The site on the target, a PemK/MazF family toxin from an Enterococcus type II toxin-antitoxin system, posed the problem of covering a surface rich in phenylalanine and leucine while accommodating the polar groups scattered among them. The starting binder, a helical protein of 73 residues, laid its second helix along this surface, with its first and third helices meeting the target's aromatic C-terminal region. All structures and binding outcomes described here were computed rather than measured.

Target sequence: MKSNLSQRNILTDNKGHMYLVLSADVFYDTYERVIVCKVTDAATEAPLEVKINLEPSKHSMIVDCSEFFTINPSADLYTLSGTCDEGEFLIVAQTFLAIFDFPFFD

Starting binder sequence: SMTVEEAQAMMQKLKDDPKFRPILTALLYELLDAVLEVIAKMQEEELEEKLKEVKEKFEKKLVKKVEEFLANN

Backbone model:
Amino acid sequence: MKSNLSQRNILTDNKGHMYLVLSADVFYDTYERVIVCKVTDAATEAPLEVKINLEPSKHSMIVDCSEFFTINPSADLYTLSGTCDEGEFLIVAQTFLAIFDFPFFD
Amino acid sequence: SMTVEEAQAMMQKLKDDPKFRPILTALLYELLDAVLEVIAKMQEEELEEKLKEVKEKFEKKLVKKVEEFLANN
């Protein structure tokens, strides 16, 4: 398991794009890839945005739960930029799952 | 016994209960992991069918966990 690719970590690629890891470590161990959501530093008018604060810096970011995809970490250079707090991550997870018509808390 | 709708309503009432919150958190992680696994493996048409199966399994587990919680608390 690679520590940079752990669930709730926020990665930055070599072009400065940021991503929040949704998938568990065992997912990476199994498929050699992770599933992520796009992260930005500014809100848009997209309907499934969740505000988070990076740990430990507390820098405010926006997760677009509708923009998700799989990355292969060996194909691109990714660095660890922070971690999403568990409370905020659960909000992200619920928002993402709402895309698939699963129960929404609140 | 309890319907899915009743369990979902009870879940909303209990979401902030400190004894229930860890149960709900574990269920949410399980659901997230199951959905991501389906996404990883499936062509689009199979995706819809498998997600329906995951949803039904989650609903059954939710009912069970809510019933167990109420019986013990």
């Amino acid at each position: 398991m690679k520590s940079n690719l752990s669930q709730r970590n926020i990665l930055t690629d070599n072009k400065g794009h940021m991503y929040l890891v949704l998938s568990a470590d065992v997912f990476y161990d199994t498929y050699e890839r992770v599933i992520v959501c796009k992260v930005t530093d500014a809100a848009t008018e997209a309907p499934l945005e969740v505000k988070i604060n990076l740990e430990p810096s507390k820098h405010s970011m926006i997760v677009d739960c509708s923009e998700f995809f799989t990355i292969n970490p060996s194909a691109d250079l990714y660095t660890l930029s922070g971690t999403c707090d568990e409370g905020e991550f659960l909000i992200v997870a619920q928002t993402f799952l709402a895309i698939f018509d699963f129960p929404f808390f609140d | 016994s309890m319907t899915v709708e009743e369990a979902q309503a009870m879940m909303q009432k209990l979401k902030d209960d400190p004894k229930f919150r860890p149960i709900l958190t574990a269920l949410l992680y399980e659901l997230l992991d199951a959905v991501l696994e389906v996404i990883a493996k499936m062509q689009e048409e199979e995706l819809e069918e498998k997600l329906k199966e995951v949803k039904e399994k989650f609903e059954k587990k939710l009912v069970k966990k809510v019933e167990e919680f109420l019986a013990n608390n």

Each mutant was made from, and compared with, the best design up to that point, called the parent sequence. Residues belong to the binder unless identified as the target's.

## Mutant 1: Phe58Leu

Phe58Leu was predicted to be tolerated, with no gain, and was not retained. In helix 3, Phe58 had no persistent target contact, whereas leucine packed against target Phe104, as did binder Met11. These added nonpolar contacts brought no evident advantage.

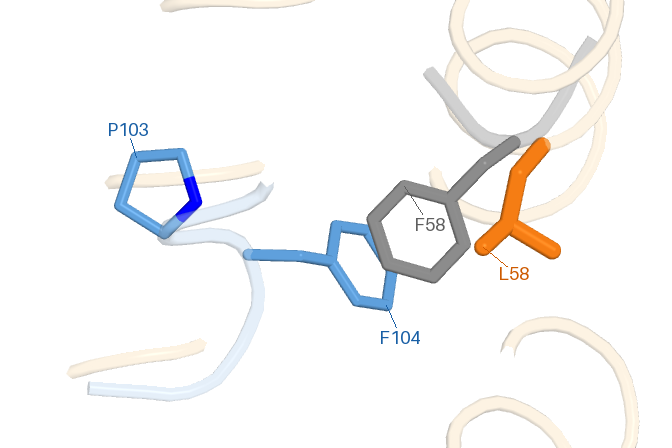
Phe58Leu near target Pro103 and Phe104, with the old side chain gray, the new one orange and target residues blue. Each close-up shows one of several predicted models, with close polar atoms joined by dashes; the text counts only contacts that most of the models share.

## Mutant 2: Tyr29Trp and Ile39Glu

With Tyr29Trp and Ile39Glu together, predicted affinity fell sharply, and the parent sequence was kept. In helix 2, Tyr29 had lain against target Gln7, Phe89 and Leu90 and hydrogen-bonded to target Glu86, while Ile39 touched target Phe100. The mutant could not be placed reliably. Losing the tyrosine hydroxyl, adding bulk or setting a carboxylate beside a phenyl ring could each have contributed.

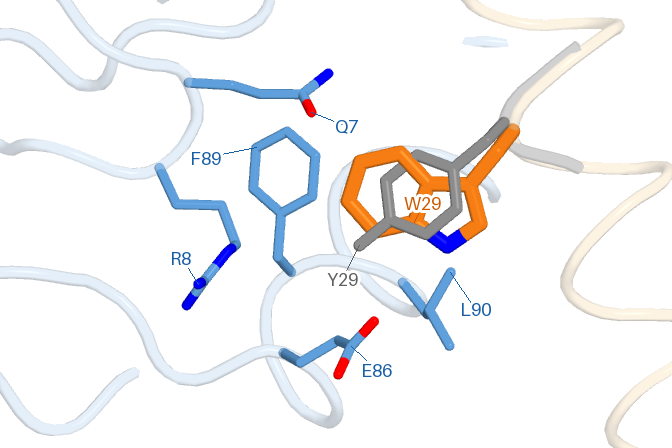
Tyr29Trp with target Gln7, Arg8, Glu86, Phe89 and Leu90.

## Mutant 3: Leu36Val

Leu36Val ranked lower and was discarded. From helix 2, Leu36 had reached a largely nonpolar patch formed by target Leu22, Ser23, Phe27, Ile35 and Phe96. The mutant's binding geometry was uncertain, but valine, being shorter and less suited to a helix, probably filled this space poorly.

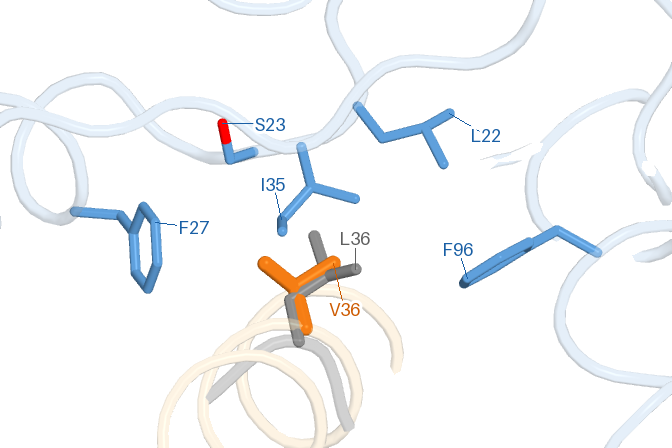
Leu36Val with target Leu22, Ser23, Phe27, Ile35 and Phe96.

## Mutant 4: Thr25Asp and Lys41Glu

The combination of Thr25Asp and Lys41Glu was computed to be favorable and became the parent sequence. Both changes lay in helix 2. Aspartate rested on target Leu90 as threonine had, while glutamate preserved lysine's packing against target Tyr31 and added a hydrogen bond to it. A carboxylate is a good acceptor for a phenolic hydroxyl, which may explain the gain, although neither change was tested alone.

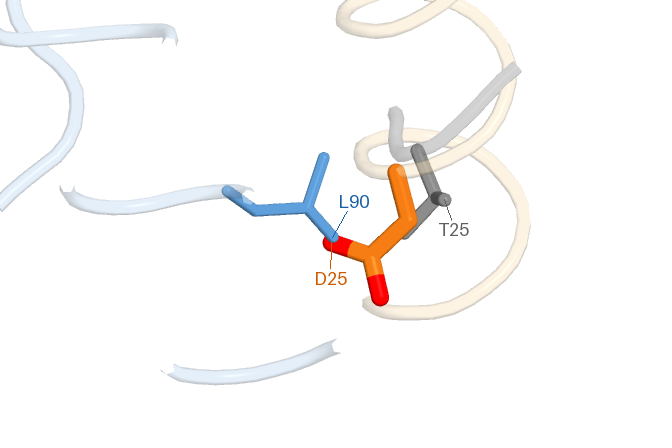
Thr25Asp beside target Leu90.

## Mutant 5: Leu36Lys

Leu36Lys was predicted to be severely damaging and was rejected. The parent leucine contacted target Leu22, Ser23, Ile35 and Phe96; with lysine, no dependable arrangement of the complex emerged. Burying an ammonium group in this patch would presumably cost hydration without supplying a countercharge. Together with the valine result, this suggested a need for both reach and hydrophobicity.

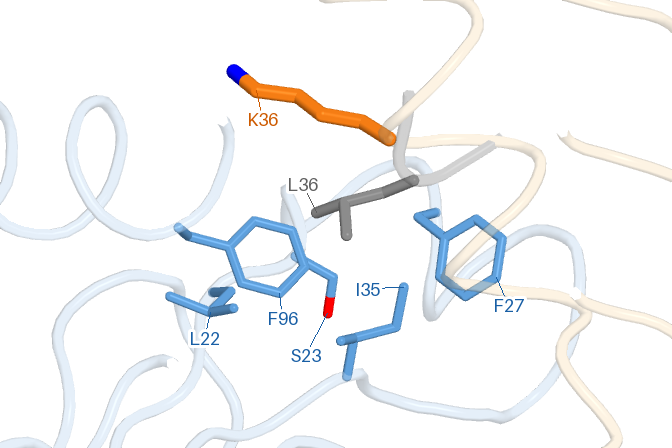
Leu36Lys with target Leu22, Ser23, Phe27, Ile35 and Phe96.

## Mutant 6: Leu51Met

Leu51Met left predicted affinity essentially unchanged, and the parent sequence stood. Methionine took over leucine's contact from helix 3 to target Phe100, as might be expected of a similarly sized nonpolar residue. Elsewhere, Lys15 gained contact with target Phe105, and Leu36 with target Phe27, without apparent benefit.

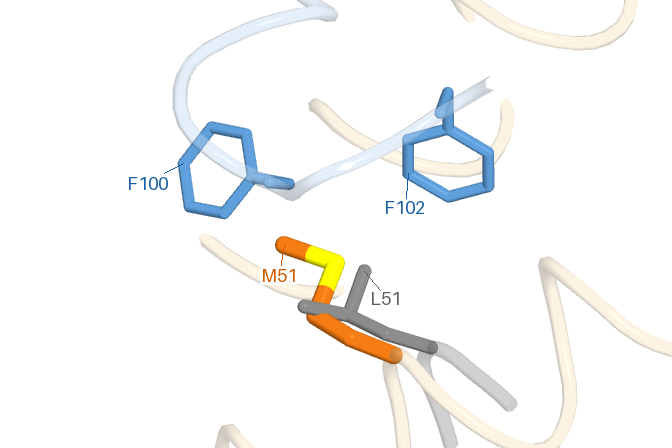
Leu51Met near target Phe100 and Phe102.

## Mutant 7: Asp25Ile

The predicted effect of Asp25Ile was neutral, so aspartate remained. Either side chain lay against target Leu90. New contacts, including Leu28 with target Leu90 and Leu32 with target Leu97, accompanied the loss of Tyr29's packing against target Glu86. The equivalence of such different residues suggested that position 25 did not require a negative charge.

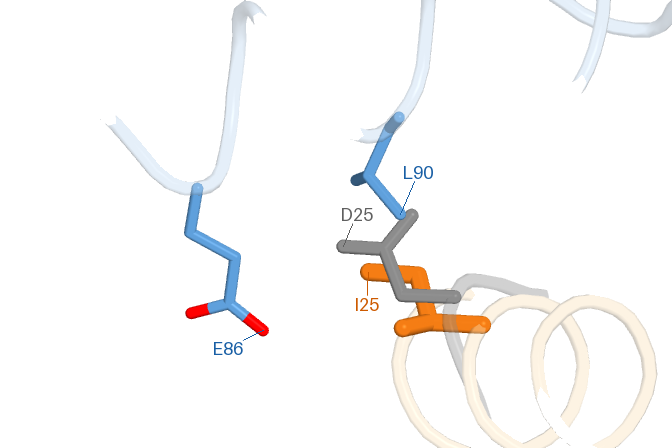
Asp25Ile near target Glu86 and Leu90.

## Mutant 8: Leu51Phe

Leu51Phe ranked about level with the parent sequence and was not adopted. The ring met target Phe100 as leucine had, and Leu36 again picked up target Phe27. Position 51 thus appeared to accept nonpolar side chains of several shapes, with no extra reward for an aromatic pair.

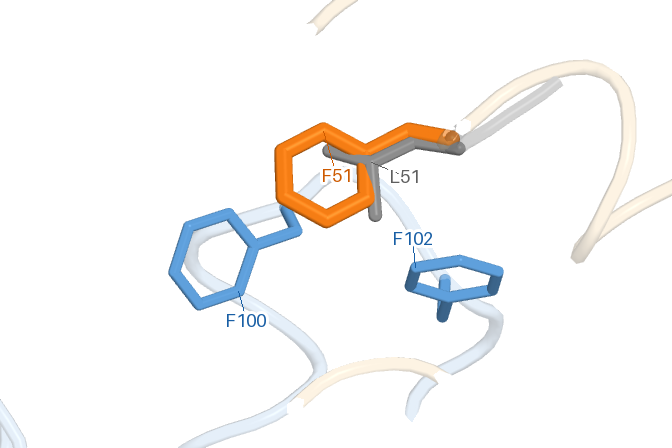
Leu51Phe near target Phe100 and Phe102.

## Mutant 9: Glu37His and Phe58Tyr

Glu37His with Phe58Tyr was computed to be neutral, and neither was kept. In helix 2, histidine gave up glutamate's hydrogen bond to target Tyr31 but packed against both that ring and target Phe27, possibly an even exchange. Tyr58, like the phenylalanine before it, had no consistent contact with the target.

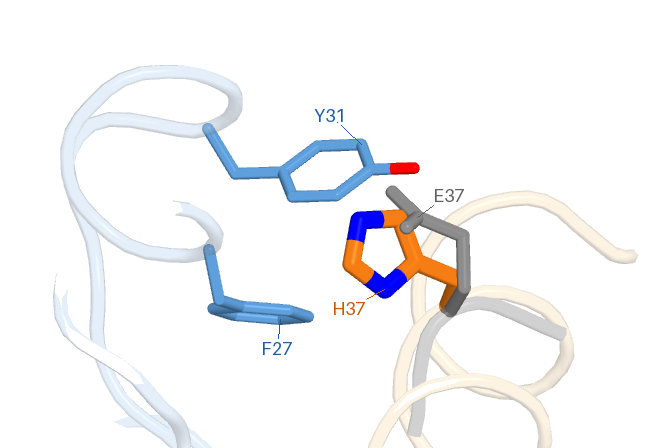
Glu37His beside target Phe27 and Tyr31.

## Mutant 10: Tyr29Gly

Tyr29Gly had a negative predicted effect and was dropped. Removing the side chain abolished its packing against target Gln7, Glu86, Phe89 and Leu90, along with the hydrogen bond to that glutamate. New contacts from Ile39 to target Ile35 and Phe68 evidently did not compensate. Glycine's flexibility may also have weakened helix 2.

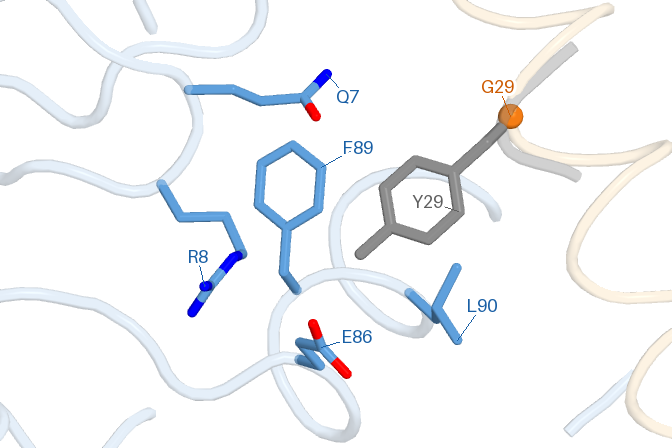
Tyr29Gly with target Gln7, Arg8, Glu86, Phe89 and Leu90.

## Mutant 11: Met42Ser

With Met42Ser, predicted affinity rose greatly, and this mutant became the parent sequence. Neither residue at this loop position maintained contact with the target, and Leu28 lost its contact with target Phe105, so the contacts did not explain the result. A small polar residue may have better suited the turn between helices 2 and 3.

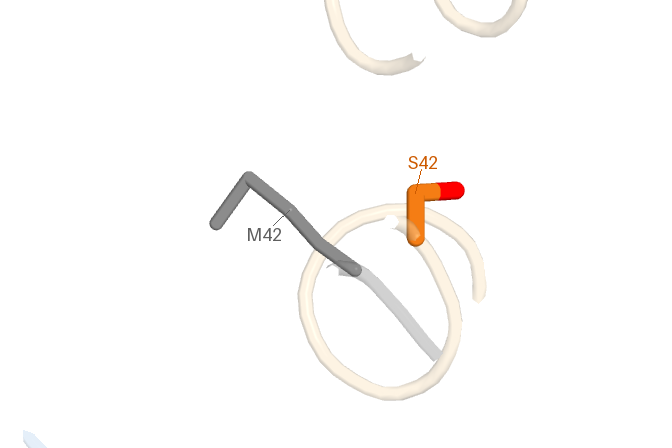
Met42Ser, with no target residue near enough to be drawn.

## Mutant 12: Gln12Leu and Val35Leu

The mutant carrying Gln12Leu and Val35Leu ranked far lower and was set aside. In helix 1, Gln12 had hydrogen-bonded to the backbone of target Phe104 and packed against target Phe105; leucine, whose side chain cannot form that bond, only grazed the latter. In helix 2, Leu35 kept valine's contacts with target Leu97 and Phe100 but exchanged target Phe102 for Phe96, while Leu32 lost target Ala93. The missing bond, the added bulk or both could have been responsible.

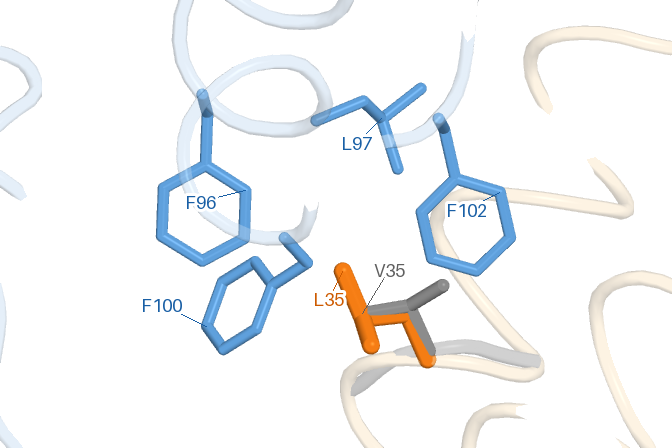
Val35Leu with target Phe96, Leu97, Phe100 and Phe102.

## Mutant 13: Gln8Met and Asp25His

Gln8Met with Asp25His was computed to be unfavorable, leaving the parent sequence in place. In helix 1, Gln8 had brushed target Pro103 and Phe105, and methionine brushed only the proline. His25 maintained contact with target Leu90. Elsewhere, Leu31 and Phe58 gained target Phe104, but Phe58 lost target Phe105, Val54 lost target Phe102 and Leu32 lost target Ala93. This rearrangement may have been costly, but could not be assigned to either change.

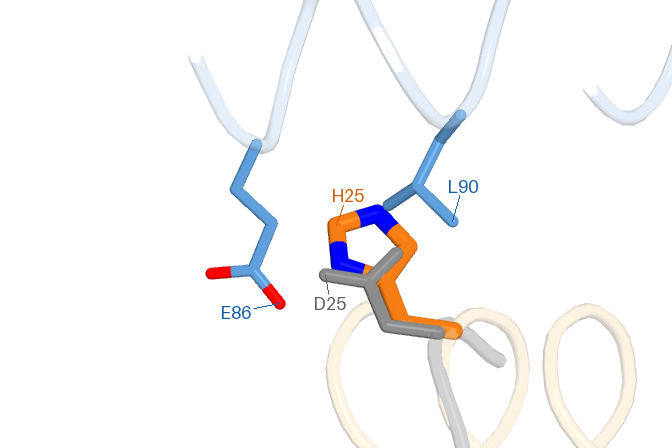
Asp25His near target Glu86 and Leu90.

## Mutant 14: Gln8Ile and Tyr29Asp

Pairing Gln8Ile with Tyr29Asp had a strongly negative predicted effect, and the mutant was rejected. Ile8 packed against target Pro103, but Asp29 retained only a glancing contact with target Leu90 in place of tyrosine's packing and hydrogen bond. Aspartate was probably too short to cover this surface, and its charge would be poorly matched to target Glu86.

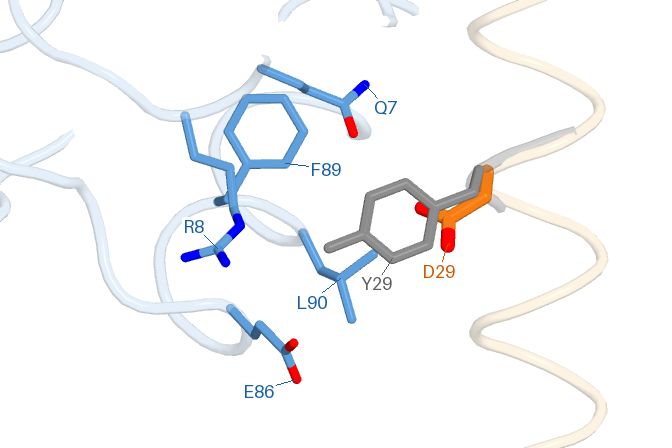
Tyr29Asp with target Gln7, Arg8, Glu86, Phe89 and Leu90.

## Mutant 15: Gln8Ile

Gln8Ile alone ranked higher and was carried forward as the parent sequence. Isoleucine turned glutamine's marginal contact with target Pro103 into steady packing, while Leu28 and Leu62 gained target Phe105. A compact, branched hydrocarbon plausibly suited the proline ring better than a flexible chain such as glutamine or methionine. The result also implicated Tyr29Asp in the preceding loss.

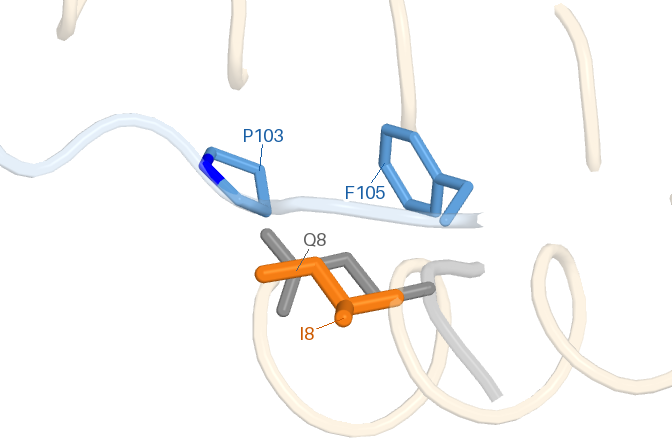
Gln8Ile beside target Pro103 and Phe105.

## Mutant 16: Gln12Glu and Tyr29Arg

Gln12Glu with Tyr29Arg was predicted to be highly damaging and was not retained. Glu12 lost the hydrogen bond to the backbone of target Phe104, presumably for lack of glutamine's amide donor, and scarcely reached target Phe105. Arg29 formed a salt bridge with target Glu86, hydrogen-bonded to target Gln7 and touched target Leu90, but lay near the like charge of target Arg8. A salt bridge from Arg21 to target Asp106 also disappeared. The new polar interactions apparently could not offset these combined costs.

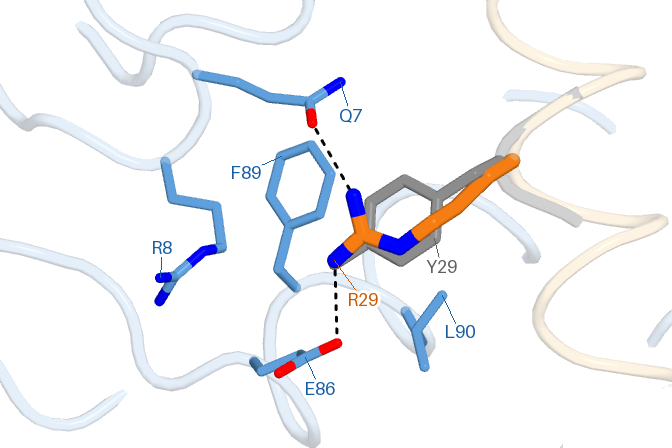
Tyr29Arg with target Gln7, Arg8, Glu86, Phe89 and Leu90.

## Mutant 17: Gln12Lys and Leu28Glu

When Gln12Lys was combined with Leu28Glu, predicted affinity fell steeply, and both were discarded. Lys12 lay against target Phe104 and formed a salt bridge with target Asp106, but lacked the backbone hydrogen bond. In helix 2, Leu28 had contacted target Gln94 and Phe105; glutamate instead touched target Gln94 and Phe104, hydrogen-bonding to the glutamine. Salt bridges from Arg21 to target Asp106 and from Lys55 to target Asp101 were lost. These losses and a charge placed among aromatic rings were plausible, unseparated causes.

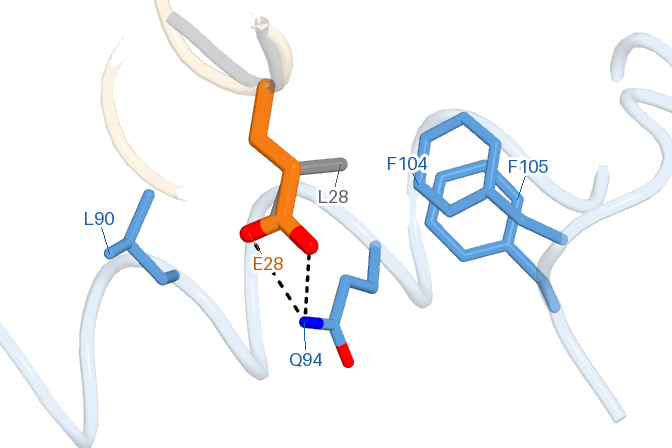
Leu28Glu with target Leu90, Gln94, Phe104 and Phe105.

## The resulting design

The best design overall was mutant 15, which carried Gln8Ile, Thr25Asp, Lys41Glu and Met42Ser. It ranked far higher than the starting binder, and its interface was predicted with confidence.

Final binder sequence: SMTVEEAIAMMQKLKDDPKFRPILDALLYELLDAVLEVIAESQEEELEEKLKEVKEKFEKKLVKKVEEFLANN

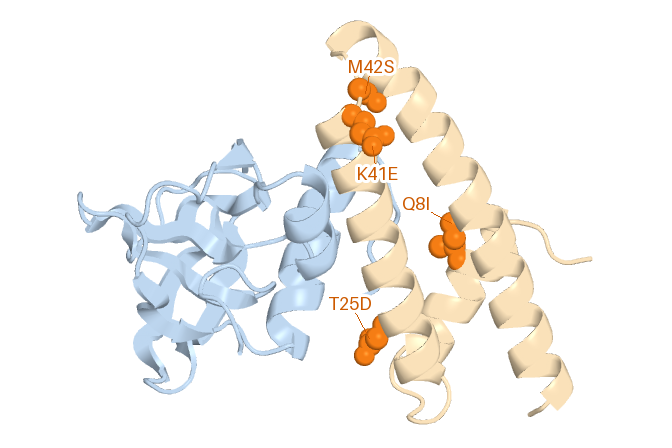
The final complex, with the target pale blue, the binder pale orange and side chains that differ from the start as orange spheres.

The predictions favored a nonpolar face on helix 2, comprising Leu28, Leu31, Leu32, Val35, Leu36 and Ile39, against the target's aromatic surface. Position 36 favored leucine over a shorter or charged residue, and position 29 favored tyrosine, which combined ring packing with a hydrogen bond to target Glu86. At the target's C-terminal region, the preferred design used isoleucine at position 8 and a backbone-bonding glutamine at position 12, although the latter was only ever replaced alongside another change. Serine was preferred to methionine at loop position 42, and Glu41 may have helped through target Tyr31. Positions 51 and 58 accepted other large, mainly nonpolar residues.

The predictions argued against replacing Tyr29 or Leu36 and, less certainly because the changes were paired, against replacing Gln12, enlarging Val35 or placing a charge at position 28 or 39. They favored preserving nonpolar packing and the hydrogen bonds of Gln12 and Tyr29 over trading them for new salt bridges.